The target is a sterol-binding protein from Bacteroidota, or possibly one domain of it.

Target sequence: MNNEVFDQLKEKAEAAEAIGGTLKFEVGDLIVYVDGSGNSNIVSQENGEADCTITTTAEVLMDLKNGDLNPMMAVMGGKIKIGGDMGLAMKVQTLLG

The binder is a helical miniprotein of 93 residues.

Starting sequence: SEEFERAIRAFLERAIENGERLISELIVAGNLYEFLNEDDHNHHHRRRHRRLVRLIYRILRRIARRRGGRLSPRKRRLLAFLIRFFRRRLAAQ

Co-folded model of the target and the binder:
């Protein structure tokens, strides 16, 4: 995931309602850390523990963007993994919606 | 196509029965897709995606009609959440 995608995600997440916990996206070596435990979401590239971790790869994101992979096939193929608090994972719709 | 639909149904039934992780993965995947394609004007990809969303919505409603009364309250809430999620995406079209 390049700096442009990080900046776009940061802008959206920081404008969104605080998610009530910490959520980390791992995209290969890239970390996007969302600290929503306070009154707002604070986005960084800090690699620390989080209440919820979502793991995927740059290739999967590229395939989703290019239309070579649809969301249903991504999940059925095990290409997106979630660990920790599932309630925070569902907050992705708040962050990116 | 018919085999694809059966695979989707089997997956969605498993997701509802086995709890939040599979449902969360689908919610995350769907939102990532929309985020990555927010400014995309590729009409082929958008039409295929819309058809898929409609198919998933139809399958979820059928599950609710056929199995809704036999699901635990927690599973019924998860199913209702999924139905609302995909209905909202169809309405945005």
């Amino acid at each position: 995931m390049n700096n442009e995608v990080f900046d776009q995600l940061k802008e959206k997440a920081e404008a969104a309602e605080a998610i009530g916990g910490t959520l980390k996206f791992e995209v290969g070596d890239l970390i996007v850390y969302v600290d929503g435990s306070g009154n707002s979401n604070i986005v960084s590239q800090e690699n620390g523990e989080a209440d919820c971790t979502i793991t995927t790869t740059a290739e999967v994101l590229m395939d989703l963007k290019n239309g070579d992979l649809n969301p249903m096939m991504a999940v059925m193929g095990g290409k997106i993994k979630i660990g920790g608090d599932m309630g925070l994972a569902m907050k992705v719709q708040t962050l990116l919606g | 196509s018919e085999e694809f639909e059966r695979a989707i149904r089997a997956f969605l039934e498993r997701a509802i029965e086995n709890g939040e992780r599979l449902i969360s993965e689908l919610i995350v995947a769907g939102n990532l897709y929309e985020f990555l394609n927010e400014d995309d004007h590729n009409h082929h990809h958008r039409r295929r995606h819309r058809r898929l969303v409609r198919l998933i919505y139809r399958i979820l409603r059928r599950i609710a009609r056929r199995r809704g009364g036999r699901l635990s309250p927690r599973k019924r809430r998860l199913l209702a959440f999924l139905i609302r999620f995909f209905r909202r995406r169809l309405a945005a079209q």

The site on the target is largely hydrophobic, running from L61 and L64 past P71, M72 and M76 to I82, M90 and V92. Nothing here is measured in a lab: structures and outcomes alike are computed. Each trial alters the reference, the best design so far, and every swapped residue is the binder's.

## Trial 1: E20A

E20, in the binder's second helix, lies against target M86 and M90. What would you anticipate from alanine here?

Essentially no change in predicted binding, so the reference stays. Alanine only grazes M86, suggesting that the glutamate's contacts add little.

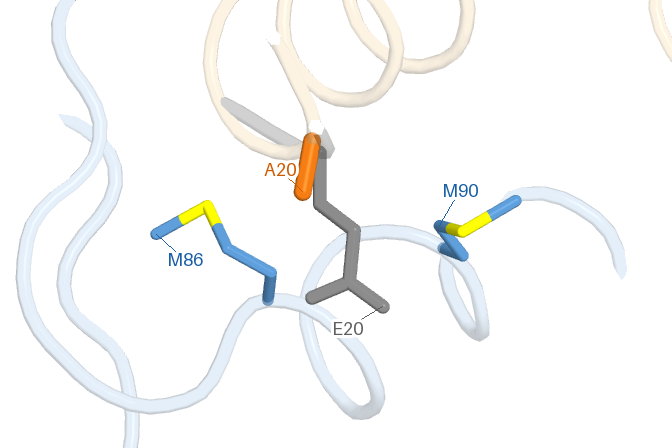
E20A beside target M86 and M90, with the old side chain gray, the new one orange and target residues blue. Throughout, dashed lines are the polar contacts of just the one model drawn; the description keeps to bonds found in a majority of the models.

## Trial 2: L26V and H45Q

L26 in helix 2 touches target M72, and H45 in helix 3 touches target G67. Following both swaps, how does the binder compare with the reference?

It is predicted to bind better and becomes the reference. Both contacts persist, and Q45 adds a hydrogen bond to the target's K65 backbone. Binder F4 and I8 also reach target M76. The new bond may help, but the swaps' effects cannot be separated.

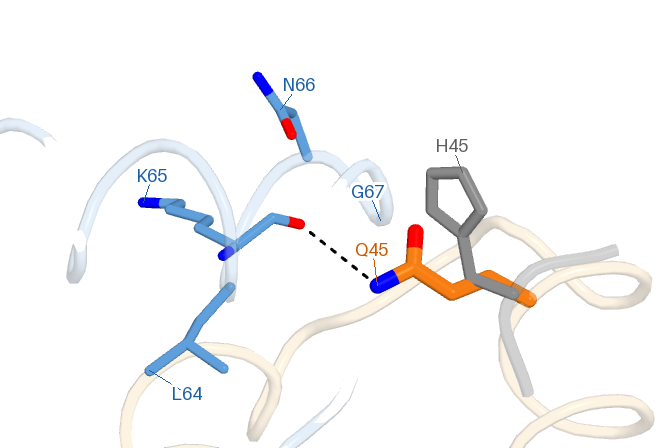
H45Q near target L64, K65, N66 and G67.

## Trial 3: L52W

L52 in helix 3 rests on target N70, P71 and M72. Is binding lost with tryptophan?

Yes, predicted binding declines, and the swap is dropped. W52 keeps only N70, probably because its rigid rings cannot settle where leucine fits.

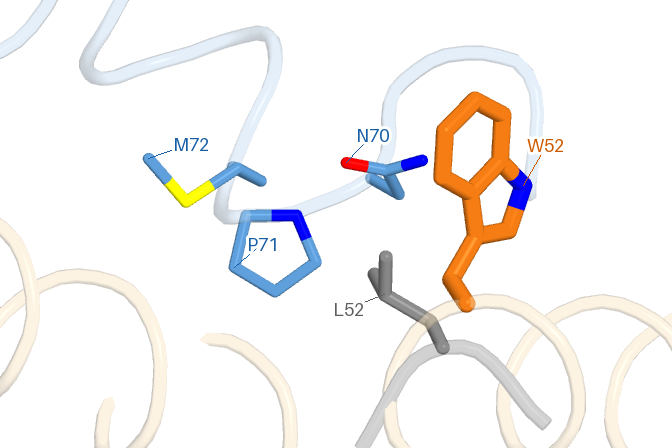
L52W with target N70, P71 and M72.

## Trial 4: N31S

N31 in helix 2 meets target V92 and Q93. What would you expect from serine?

A predicted improvement, making this the reference. S31 touches only V92, while binder I27 gains target M90. A smaller side chain may let the helix seat more comfortably.

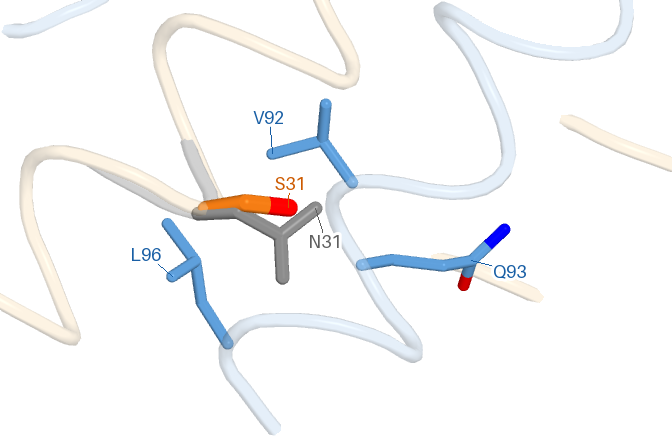
N31S near target V92, Q93 and L96.

## Trial 5: A29F

A29 in helix 2 contacts target P71. How does a phenylalanine version compare with the reference?

Its modelled binding is worse, so alanine stays. F29 reaches target V60, L64, P71, A74, V75, K79 and I80, yet binder F4 loses target M76. The ring may wedge in at a cost to the fit elsewhere: more contact need not be better.

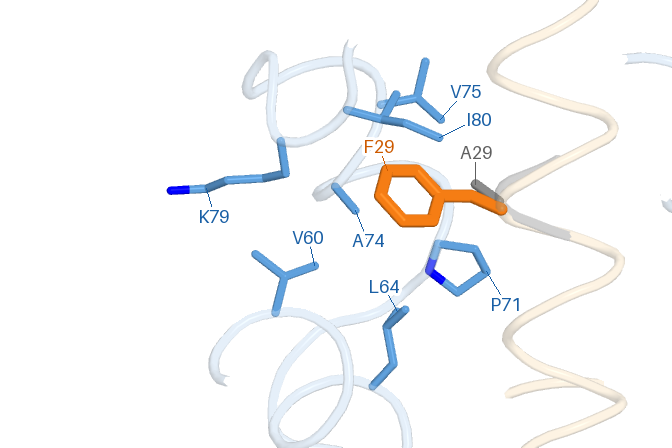
A29F among target V60, L64, P71, A74, V75, K79 and I80.

## Trial 6: H49T

H49 in helix 3 leans on target P71. Does threonine cost any binding?

Yes, predicted binding falls sharply, and histidine is kept. T49 has no lasting target contact, and both Q45's hydrogen bond and F4's contact with target M76 disappear. Threonine is probably too short to reach the proline, and it is also less suited to helices.

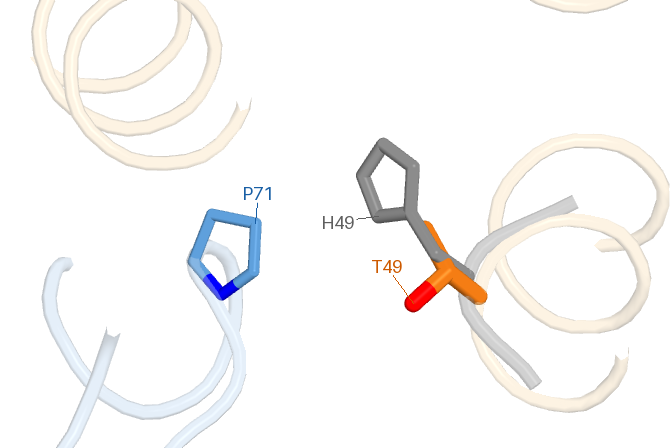
H49T beside target P71.

## Trial 7: L22K

L22 in helix 2 makes no consistent contact with the target. What outcome would you anticipate from lysine?

Essentially no computed change, and the reference stands. K22 also stays clear of the target, which likely explains why its charge is tolerated.

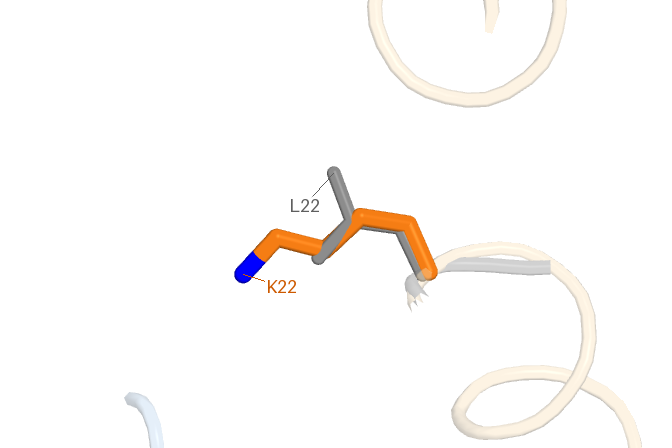
L22K, with no target residue close enough to be drawn.

## Trial 8: F4H and V28L

F4 in helix 1 touches target M73 and M76, while V28 in helix 2 nestles among target I54, I82, A89 and V92. How does the doubly swapped binder compare?

It is predicted to bind far worse and is discarded. H4 loses M76, as does binder I8, and L28 trades A89 for I80. Leucine may overfill valine's pocket, or polar histidine may suit the methionines poorly.

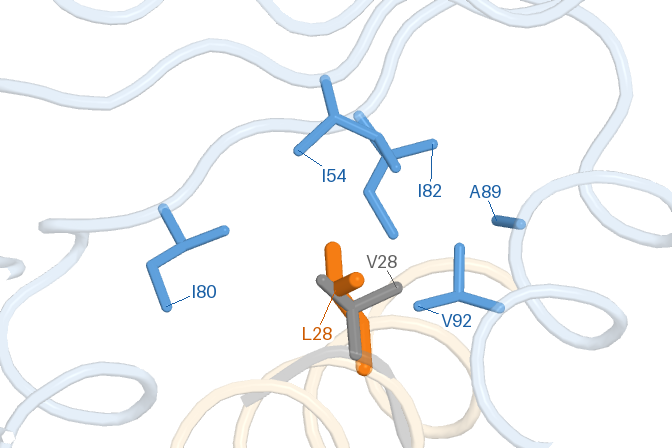
V28L among target I54, I80, I82, A89 and V92.

## Trial 9: F11V and R21D

F11 in helix 1 covers target M72, V75 and M76. R21 in helix 2 touches target M86 and hydrogen-bonds to the I82 backbone. Is binding lost with these swaps?

Yes, the predicted decline is large, and neither is kept. V11 retains only M76, while D21 loses the hydrogen bond and merely brushes M86. Valine covers less hydrophobic surface, and aspartate cannot replace arginine as a donor, so either could be responsible.

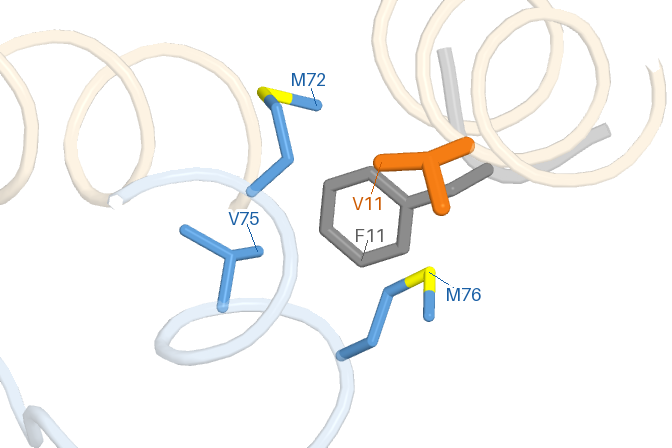
F11V with target M72, V75 and M76.

## Trial 10: S24A

S24 in helix 2 sits against target M90. What would you expect on trying alanine?

About the same predicted binding, leaving the reference in place. A24 touches both M86 and M90, and the serine hydroxyl appears dispensable.

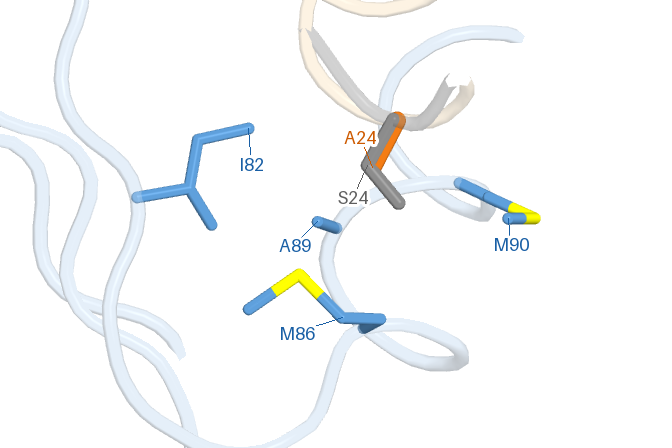
S24A near target I82, M86, A89 and M90.

## Trial 11: V26F and S31D

In helix 2, V26 contacts target M72 and S31 contacts target V92. Following both swaps, how does binding compare?

It is computed to be much worse, so both are dropped. F26 spreads over P71, M72 and V75, and D31 leaves V92 to hydrogen-bond with the Q93 backbone. Binder R21 loses its hydrogen bond. The added bulk or the charge beside a hydrophobic patch might displace the helix.

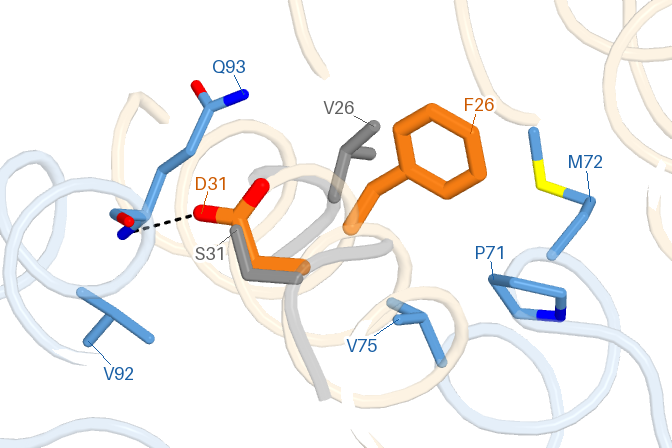
V26F and S31D with target P71, M72, V75, V92 and Q93.

## Trial 12: I23V

I23 in helix 2 rests on target M90. Is binding lost with valine?

No, it is preserved in the prediction, and the reference stays. V23 still reaches M90, so the missing methyl group seems unimportant.

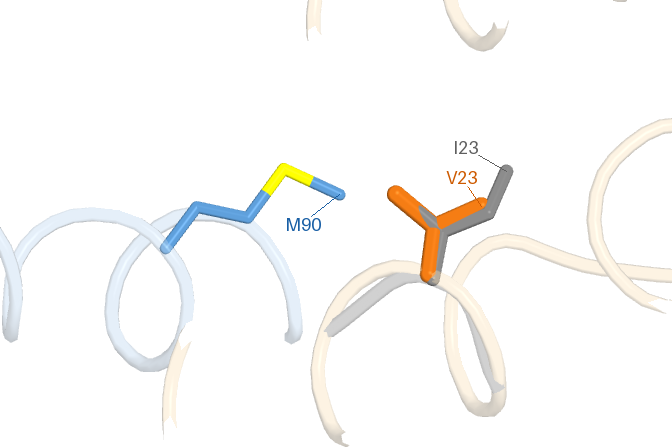
I23V beside target M90.

## Trial 13: I8Y and A29L

I8 in helix 1 touches target M72 and M76, and A29 touches target P71. What would you anticipate from this pair?

A decline in predicted binding, so neither carries forward. Y8 keeps both methionines and L29 adds A74, V75 and I80, but binder F4 loses M73 and M76. Crowding at 29 would fit the A29F result, though tyrosine may share the blame.

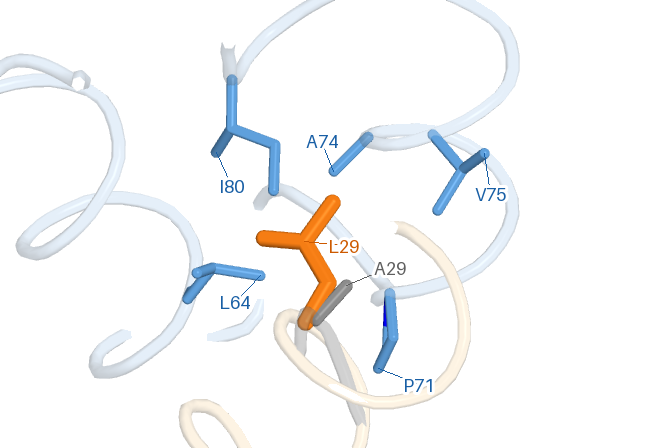
A29L among target L64, P71, A74, V75 and I80.

## Trial 14: E38L

E38, in a binder loop, forms a salt bridge with target K12. How does leucine compare?

Modelled binding is comparable, and the reference is unchanged. L38 lies against K12, and binder N37 loses its hydrogen bond to the target's L64 backbone. The salt bridge may be worth little, or hydrophobic contact with lysine's carbon chain may compensate.

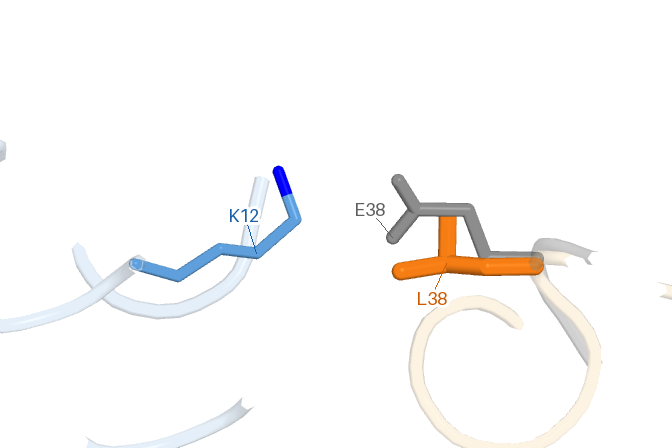
E38L beside target K12.

## Trial 15: G30F

G30 in helix 2 only skims target P71. Is binding lost with phenylalanine?

No, the prediction shows a gain, and this becomes the reference. F30 lies on P71 and M72, while binder V26 gives up M72. The ring probably fills vacant space over a hydrophobic surface, and replacing glycine may also steady the helix.

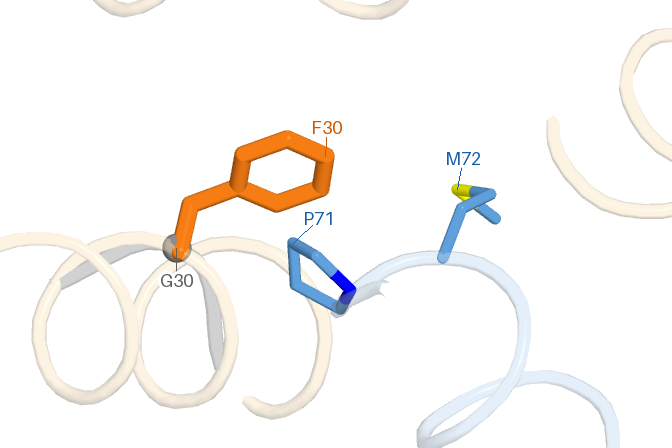
G30F with target P71 and M72.

## Trial 16: E20G

E20 still touches target M86 and M90. What would you expect from glycine?

Essentially no predicted change, so glutamate remains. G20 makes only faint contact with both methionines. As with alanine, the side chain here seems to matter little.

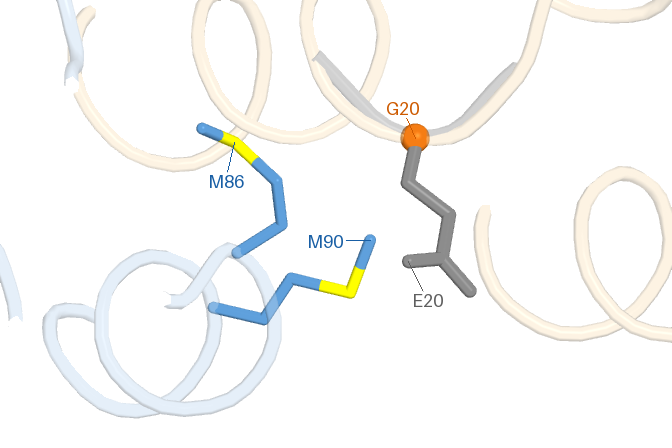
E20G near target M86 and M90.

## Trial 17: F4L

F4 contacts target M73 and M76. Following a swap to leucine, how does the binder compare?

It is expected to bind comparably, and the reference holds. L4 only grazes M73, so F4's contacts appear dispensable. That points toward V28L in trial 8, although histidine at 4 is never tested alone.

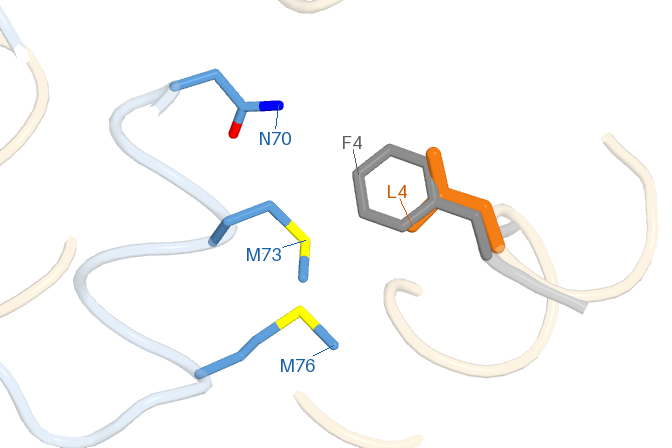
F4L near target N70, M73 and M76.

## The resulting design

The best design is that of trial 15, carrying L26V, G30F, N31S and H45Q. Its modelled interface is confident, and its predicted binding is far better than the starting design's.

Final sequence: SEEFERAIRAFLERAIENGERLISEVIVAFSLYEFLNEDDHNHHQRRRHRRLVRLIYRILRRIARRRGGRLSPRKRRLLAFLIRFFRRRLAAQ

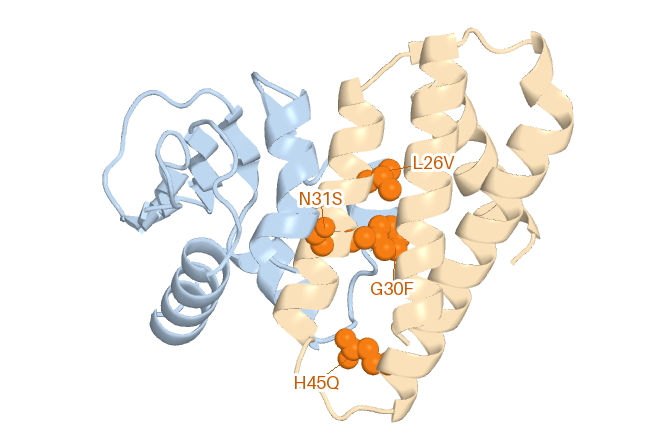
The whole final complex, with the target pale blue, the binder pale orange and side chains that differ from the start as orange spheres.

## What this target wants

The predictions favor closely fitted hydrophobic contact around target P71 and M72, with phenylalanine at binder position 30, alanine at 29 and leucine at 52. They also favor histidine over threonine at 49, though H49 has no steady target contact in the final model, and a small serine at 31, beside target V92.

Binder F11 on target M72, V75 and M76, V28 in the pocket by target I82, and the backbone hydrogen bonds made by R21 and Q45 look worth keeping, as does V26, though all are tested only in pairs. Binder Y33, F35 and L36 extend the hydrophobic interface but go untested. Positions 4, 20, 22, 23, 24 and 38 tolerate the single swaps tried.

The predictions disfavor extra bulk at 29 and 52 and, less certainly, larger residues at 8, 26 and 28 or a negative charge at 21 or 31. They favor a big side chain where there appears to be room for it, as at 30.